Engineer: The target is ribosome hibernation promoting factor from Planctomycetota: MNSPMKINTIARHVELTQTIEEYVMKKAERLPRYFDRIESIEIIIDKSHHDFEIEVISYIEHGDPIVARSESQDMYACIDQCMDRAVRQLSDHKSRLQDRKHNTGS

The starting nanobody, numbered sequentially along its chain: QVQLQESGGGLVQAGGSLRLSCAASGRNISDFLSGWFRQAPGKEREFVATVSRKRGNPVYADFVKGRFTLSRDNAKNMVYLQMNSLKPEDTAVYYCGADEDSEGVLSADDMDYWGQGTQVTVSS

Predicted complex (target, then binder):
């Protein structure tokens, strides 16, 4: 059994329902599929006026953290958009690391 | 455009403390992802601590977590780094950095603006 990855969700100026918390957790648990050196994930959900702001921070083993961010007036859309951005950033980071090995070491 | 100026560096014995300050001018620092990076001789500039715009939590590099505390004073347009329990390995030029884009890899390559740096030297 692999070491469990820590996922922490912080809500600011908004109360999250159990349904939203479970939705966020379910989405975040999929992130390691796209890059396997994630040590932990922190998700910050904030509300300002009419907009939700979401940050997904992926803490990388032996690397710099990767931050995805989204804003929307629709909470579920905001979560989906932010998670899609996190997936893209993790996949791009993996590709950049693989390209660096080919370009610099070989 | 934003201008950044660091201060508070100096010589300190191992185990000591320093507080770095970054004064921003031209624009509000809270409009940026901002924080601290460091560069030792012969090494690349590396992430130390940042905070996203307005309401984000501080993010710390693994090697400094627990010893350093980042804070921001929006009224004074300042970002601070309280460094405790300093080690010789912390010796570096510390730079205040800011990025207009609040997402992506937290690396020096992604920062849009830099200060001139302040030297921190930790003697054993």
């Amino acid at each position: 059994m692999n070491s469990p990855m820590k996922i922490n969700t912080i809500a600011r100026h908004v109360e999250l329902t159990q349904t939203i918390e479970e939705y966020v957790m379910k989405k975040a648990e999929r992130l390691p599929r796209y890059f396997d050196r994630i040590e932990s994930i922190e998700i910050i959900i904030d509300k300002s006026h009419h907009d939700f702001e979401i940050e997904v921070i992926s803490y990388i083993e032996h690397g710099d953290p990767i931050v995805a961010r989204s804003e929307s007036q629709d909470m579920y859309a905001c979560i989906d958009q932010c998670m899609d951005r996190a997936v893209r950033q993790l996949s791009d980071h993996k590709s950049r690391l693989q390209d660096r090995k080919h370009n610099t070491g070989s | 455009q934003v201008q950044l100026q660091e201060s508070g560096g100096g010589l300190v014995q191992a185990g000591g403390s320093l507080r770095l300050s970054c004064a921003a001018s031209g624009r509000n620092i809270s409009d940026f992802l901002s924080g601290w990076f460091r560069q030792a001789p012969g090494k690349e500039r590396e992430f130390v601590a940042t905070v996203s715009r307005k309401r984000g939590n501080p993010v710390y590099a693994d090697f400094v977590k627990g010893r350093f505390t980042l804070s921001r004073d929006n009224a004074k347009n300042m970002v601070y780094l309280q460094m405790n329990s300093l080690k010789p390995e912390d010796t570096a030029v510390y730079y205040c950095g800011a990025d207009e884009d609040s997402e992506g890899v937290l690396s020096a390559d992604d920062m849009d603006y830099w200060g001139q740096g302040t030297q921190v030297t930790v003697s054993s």

Analyst: All structures and binding effects here are inferred by computation, not observed.

Engineer: What happens with S52R, V59I and E103Y together?

Analyst: The predicted effect is negative. In the starting nanobody's CDR2, S52 hydrogen-bonds to target E55, and V59 rests against target I57, Y59 and P65. In CDR3, E103 forms a salt bridge with target R85 and a hydrogen bond to the backbone of target R69. Tyrosine gives up that negative charge, but the mutant has no reliable pose, and no single mutation can be blamed.

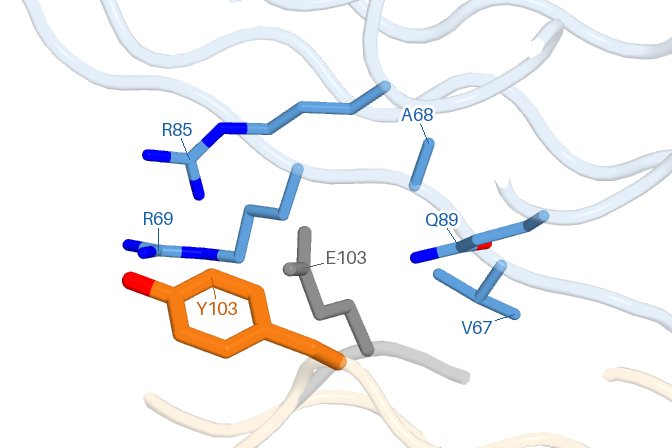
E103Y laid onto the earlier pose near target A68, R69 and R85, with the old side chain gray, the new one orange and target residues blue. Throughout, dashed lines are the polar contacts of just the one model drawn; the text follows the consensus of the predictions, so the two can differ.

Engineer: How about N57A with V105Y?

Analyst: This pair also has a negative predicted effect. The nanobody's N57, in CDR2, hydrogen-bonds to target R12 and lies against target I44, while V105 in CDR3 leans on target I66. Alanine cannot make that side-chain bond, and tyrosine needs much more room than valine. Either might matter, but the modelled placement is too uncertain to tell.

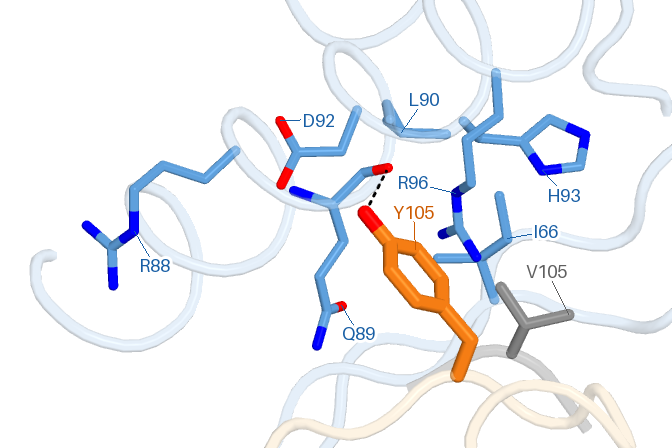
V105Y with target I66, Q89, H93 and R96.

Engineer: And G56I, E103H and G104A?

Analyst: Negative, by prediction, with no dependable binding position. The nanobody's G56 only grazes target R12 and E55, but G104 makes a backbone-to-backbone hydrogen bond with V67 on a target strand. Replacing glycines restricts the shapes a loop can take, and histidine at 103 is a poor substitute for glutamate opposite target R85. Both are plausible costs.

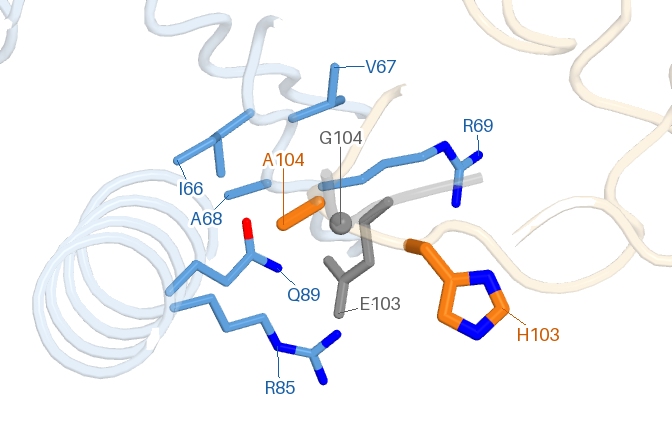
E103H and G104A laid onto the earlier pose near target V67, R69 and R85.

Engineer: What does R55S do by itself?

Analyst: It has a negative predicted effect on the starting design. R55, in the nanobody's CDR2, packs against target D46 and forms a salt bridge with it. Serine is short and neutral, and the mutant cannot be placed with confidence. I infer that this version of the nanobody leans on that charge pair.

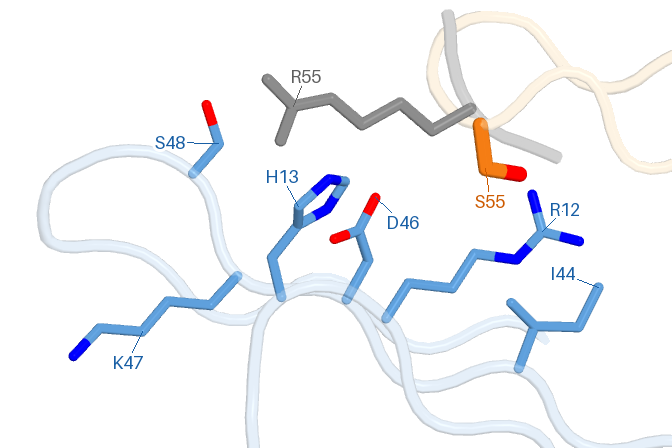
R55S laid onto the earlier pose near target R12, D46 and S48.

Engineer: Suppose G104I and V105I go in together.

Analyst: The prediction is negative. These neighboring CDR3 residues meet target V67 through the backbone and target I66 through packing, respectively. Added bulk, especially a branched side chain replacing glycine, could push the loop off that strand. Without a trustworthy pose, this remains an inference.

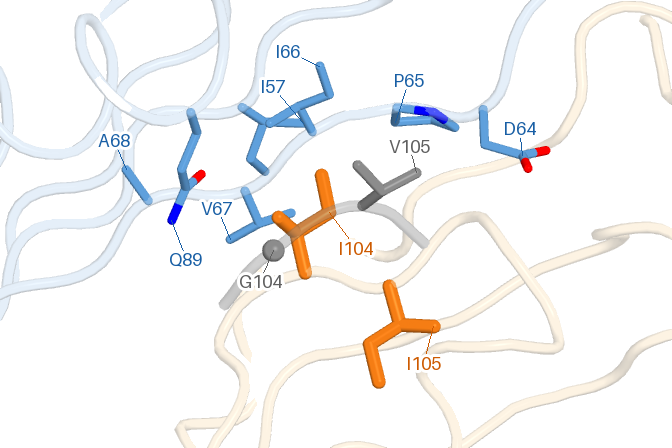
G104I and V105I laid onto the earlier pose near target P65, I66 and V67.

Engineer: What about P58T?

Analyst: Its predicted effect is negative, and the pose becomes uncertain. P58 in the nanobody's CDR2 only brushes target Y59, so the contacts do not explain the result. The starting design remains the current lead.

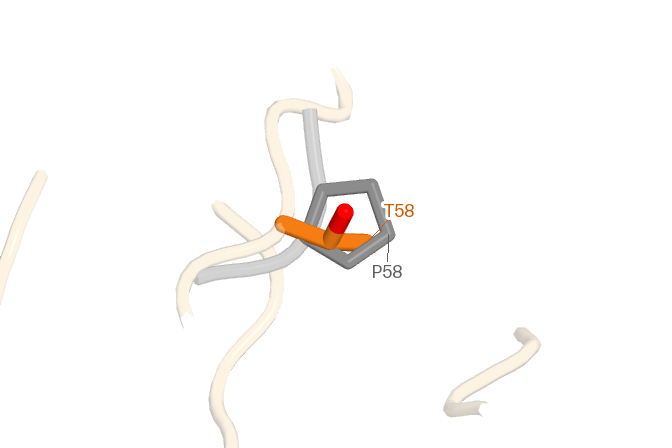
P58T laid onto the earlier pose, with no target residue close enough to draw.

Engineer: How do R53K and V105S fare?

Analyst: Here the predicted effect is positive, and this mutant becomes the current lead. The nanobody's R53, in CDR2, sits near target R69, positive against positive. K53 only skims target E53 and R69, which may ease the repulsion. S105 trades valine's packing on target I66 for light contact with target D64, P65, I66 and R96. Elsewhere, nanobody D109 gains a salt bridge to target R100, and framework D62 no longer sits close to the similarly charged target E39. Neither mutation can take the credit alone.

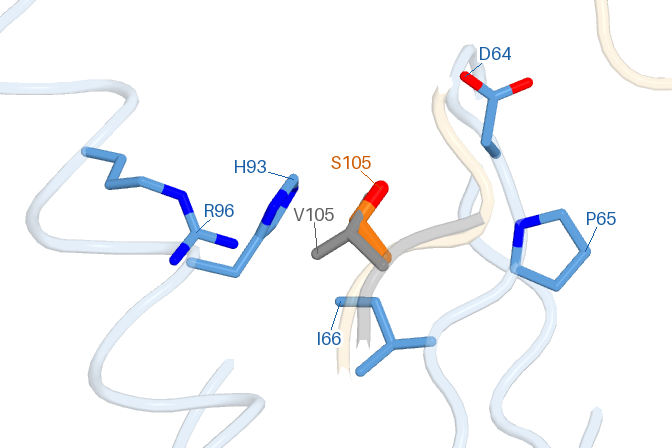
V105S with target D64, P65, I66 and R96.

Engineer: From there, what do K53R, G56Y and S102L give?

Analyst: A strongly negative predicted effect, with no convincing pose. Arginine returns at nanobody position 53, where it was close to target R69. Leucine removes the hydroxyl of S102, which hydrogen-bonds to the same target residue. G56 has no lasting target contact, though tyrosine there might distort CDR2.

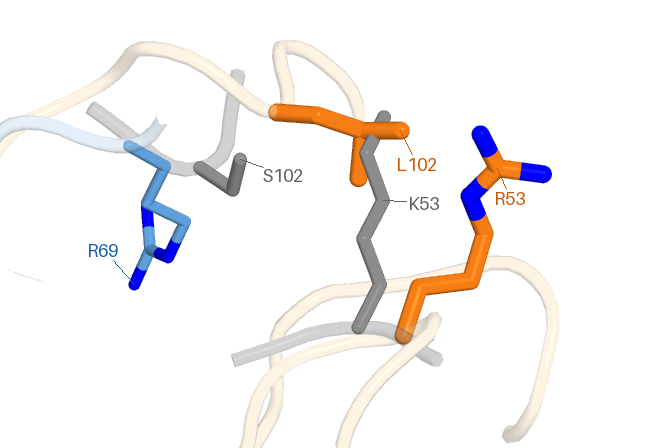
S102L and K53R with target R69.

Engineer: And N57R, E103M and S107K?

Analyst: The predicted effect is again strongly negative. In the current lead, N57 hydrogen-bonds to target R12, E103 pairs with target R85, and S107 in CDR3 rests on target D64. The mutations put a positive charge where a target arginine is the partner, remove the acid facing another, and lengthen residue 107. That suggests a charge mismatch, although no firm pose emerges to support it.

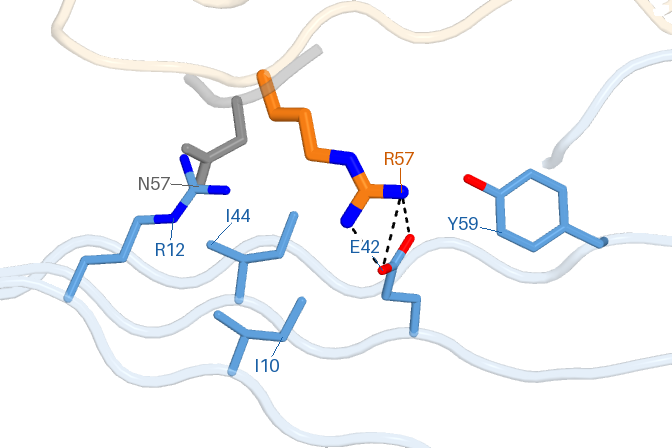
N57R with target R12, E42, I44 and Y59.

Engineer: What comes of D99L?

Analyst: A positive predicted effect, so it joins the current lead. Neither aspartate nor leucine at this CDR3 position keeps steady contact with the target. Swapping a charge for a hydrophobic side chain might help the loop settle, but the interface contacts offer no explanation.

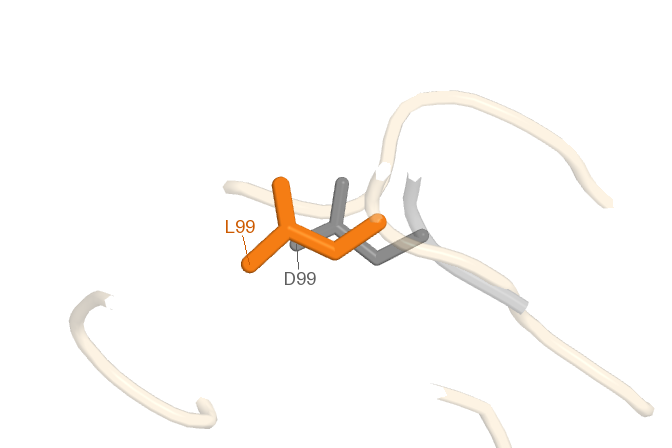
D99L, with no target residue close enough to draw.

Engineer: What if R55S is now paired with D101N?

Analyst: The predicted effect is positive, and both are kept. The nanobody's R55 has a salt bridge to target D46, packing on target D46 and S48, and a backbone hydrogen bond with target R12. S55 keeps only the D46 packing and makes a backbone hydrogen bond with target E53. Nanobody S52 also loses its bond to target E55, while CDR3 residue 101 has no steady contact before or after. The salt bridge is therefore dispensable here. Whether D101N or the intervening mutations account for the contrast with R55S alone is unresolved.

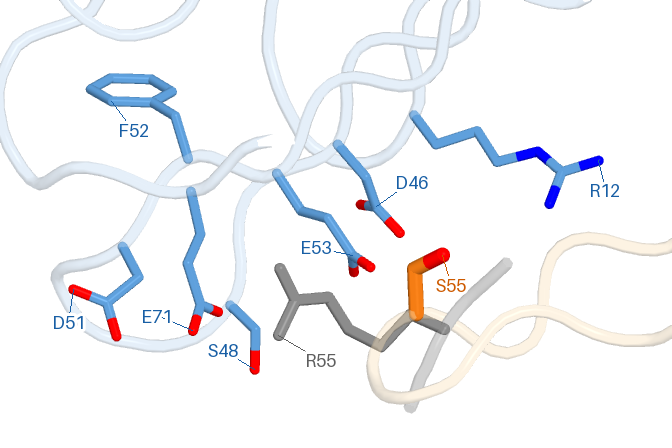
R55S with target R12, D46, S48 and E53.

Engineer: How does S102E with G104W turn out?

Analyst: Strongly negative in the prediction. By now the nanobody's S102 only grazes target R69, while G104 still bonds to the backbone of target V67. Glutamate might seem a good partner for arginine, but tryptophan demands a lot of space where the backbones meet. The mutant has no reliable placement, and the two effects cannot be separated.

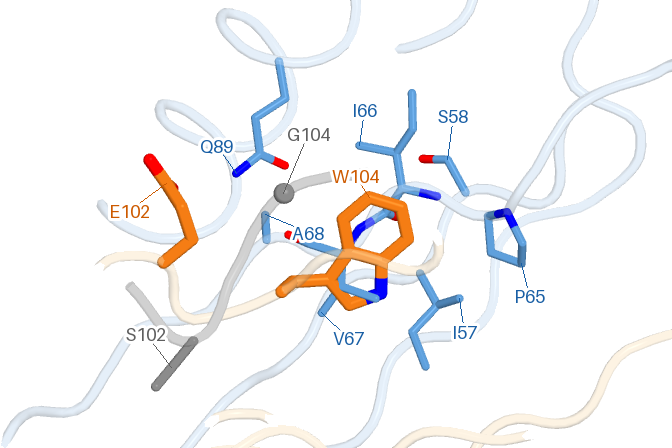
G104W and S102E laid onto the earlier pose near target I66, V67 and A68.

Engineer: And S102G alone?

Analyst: That has a positive predicted effect and becomes the current lead. Serine's faint contact with target R69 gives way to equally faint contacts with target V67 and R69, and nanobody S55 stops packing on target D46. The contacts do not account for the gain. Glycine may let CDR3 bend more comfortably just ahead of E103.

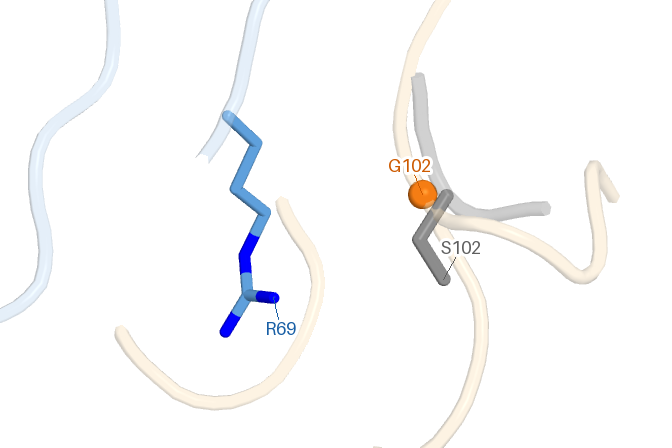
S102G with target R69.

Engineer: What about F32Y, P58L and D110N?

Analyst: Together their predicted effect is positive, and all are carried forward. Nanobody positions 32 in CDR1 and 58 in CDR2 have no steady target contact either way. In CDR3, D110N gives up a salt bridge with target R96. Meanwhile E103 gains a hydrogen bond to target Q89, and S107 comes to rest on target D64. The loop may be seating better, though no one mutation is isolated. Proline at 58 is evidently not required in this combination.

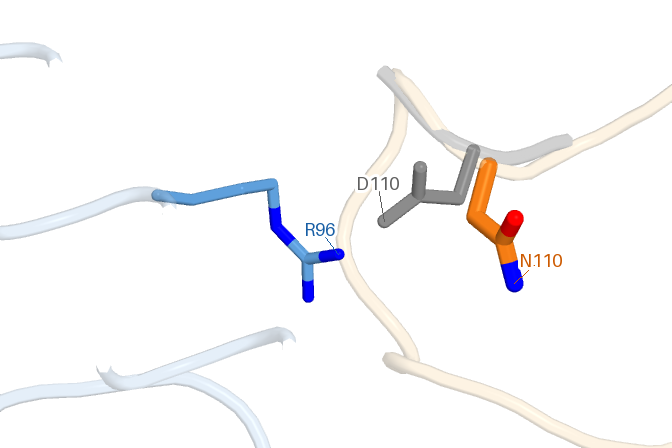
D110N with target R96.

Engineer: What do E103H and S107K do?

Analyst: Their predicted effect is strongly negative. The nanobody's H103 still packs on target A68 and R85, but loses glutamate's salt bridge to R85 and its hydrogen bonds to target Q89 and the R69 backbone. K107 still touches target D64, yet brings positive charge near target R96 and R100. New packing of nanobody L33 on target V67 does not make up the difference. Lost polar bonds and added repulsion probably both contribute.

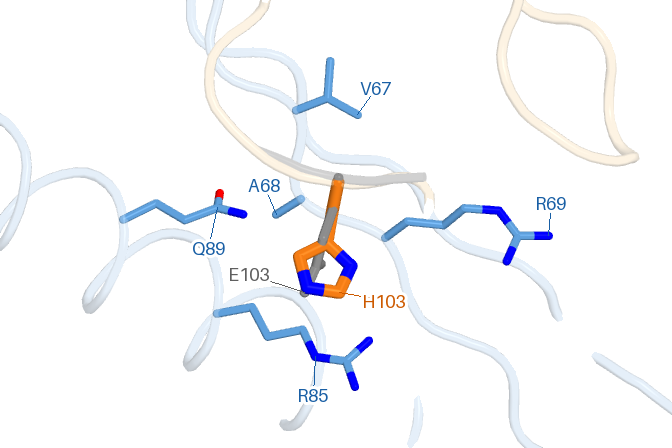
E103H with target A68, R69, R85 and Q89.

Engineer: And V59L, E103Y and G104Q?

Analyst: The prediction is strongly negative, with no credible pose. Leucine changes the shape that the nanobody presents to target I57, Y59 and P65. Tyrosine removes the charge facing target R85, and glutamine adds a side chain where glycine meets the backbone of target V67. Any of these could disturb the fit.

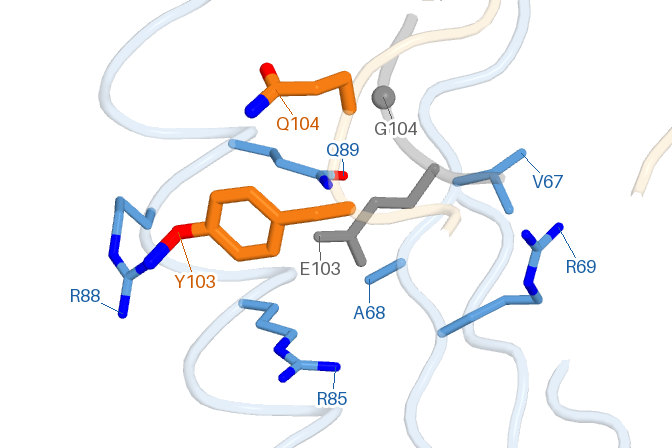
E103Y and G104Q with target V67, R69, R85 and Q89.

Engineer: How does G102Y with S107K compare?

Analyst: It too has a strongly negative predicted effect. The nanobody's G102 lightly touches target V67 and R69, and S107 lies against target D64. Tyrosine may crowd or stiffen the loop, and lysine may again face the nearby target arginines, but the placement is too doubtful to confirm either.

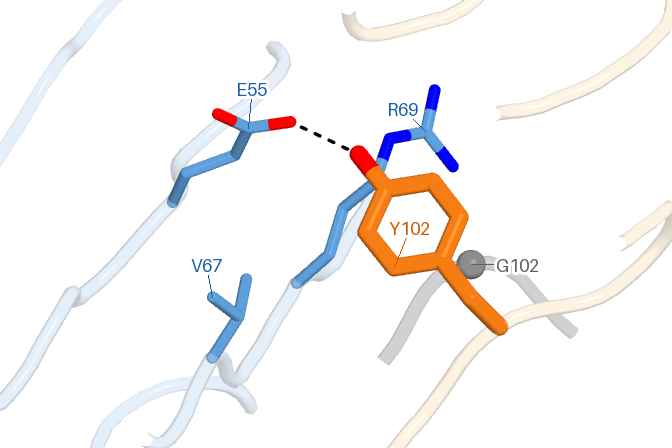
G102Y with target E55, V67 and R69.

Engineer: Which design comes out best overall?

Analyst: The one carrying F32Y, R53K, R55S, P58L, D99L, D101N, S102G, V105S and D110N. It is predicted to be far better than the start, with a confidently modelled interface.

Its sequence is: QVQLQESGGGLVQAGGSLRLSCAASGRNISDYLSGWFRQAPGKEREFVATVSKKSGNLVYADFVKGRFTLSRDNAKNMVYLQMNSLKPEDTAVYYCGALENGEGSLSADNMDYWGQGTQVTVSS

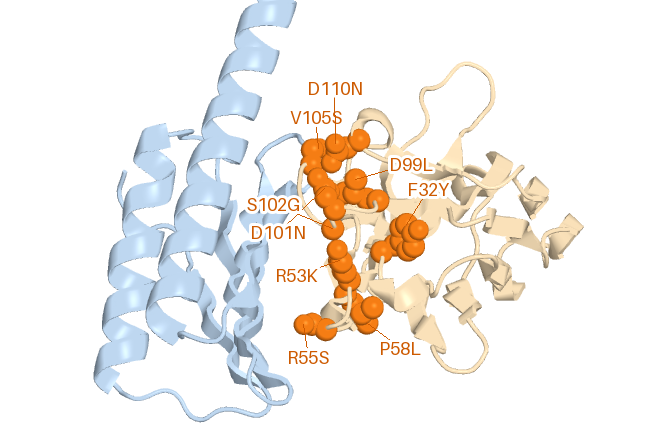
The whole final complex, with the target pale blue, the nanobody pale orange and side chains that differ from the start as orange spheres.

Engineer: So what does this target want from a binder?

Analyst: The predictions favor a CDR3 that runs along the target strand from P65 to R69. Nanobody G104 and L106 make backbone bonds to target V67 and P65, and E103 reaches R85 and Q89 on a target helix. That suggests glutamate at 103, glycine at 102 and 104, and small serines at 105 and 107. Nanobody F47, V59 and L106 supply hydrophobic packing around target P65.

In CDR2, the favored design uses short polar side chains, with S52 bonding to target E55 once more and N57 to target R12 and E55. Its K54 forms a salt bridge with target E71. Some like charges remain close, nanobody K53 to target R69 and nanobody D62 to target E39.

The predictions argue against replacing E103, adding bulk at 102 or 104, and putting lysine at 107, although those mutations all appear in combinations. They do not favor keeping every salt bridge, since those from nanobody positions 55 and 110 are lost in improving mutants. They also reward attention to loop residues with little target contact, where D99L and S102G each help on their own.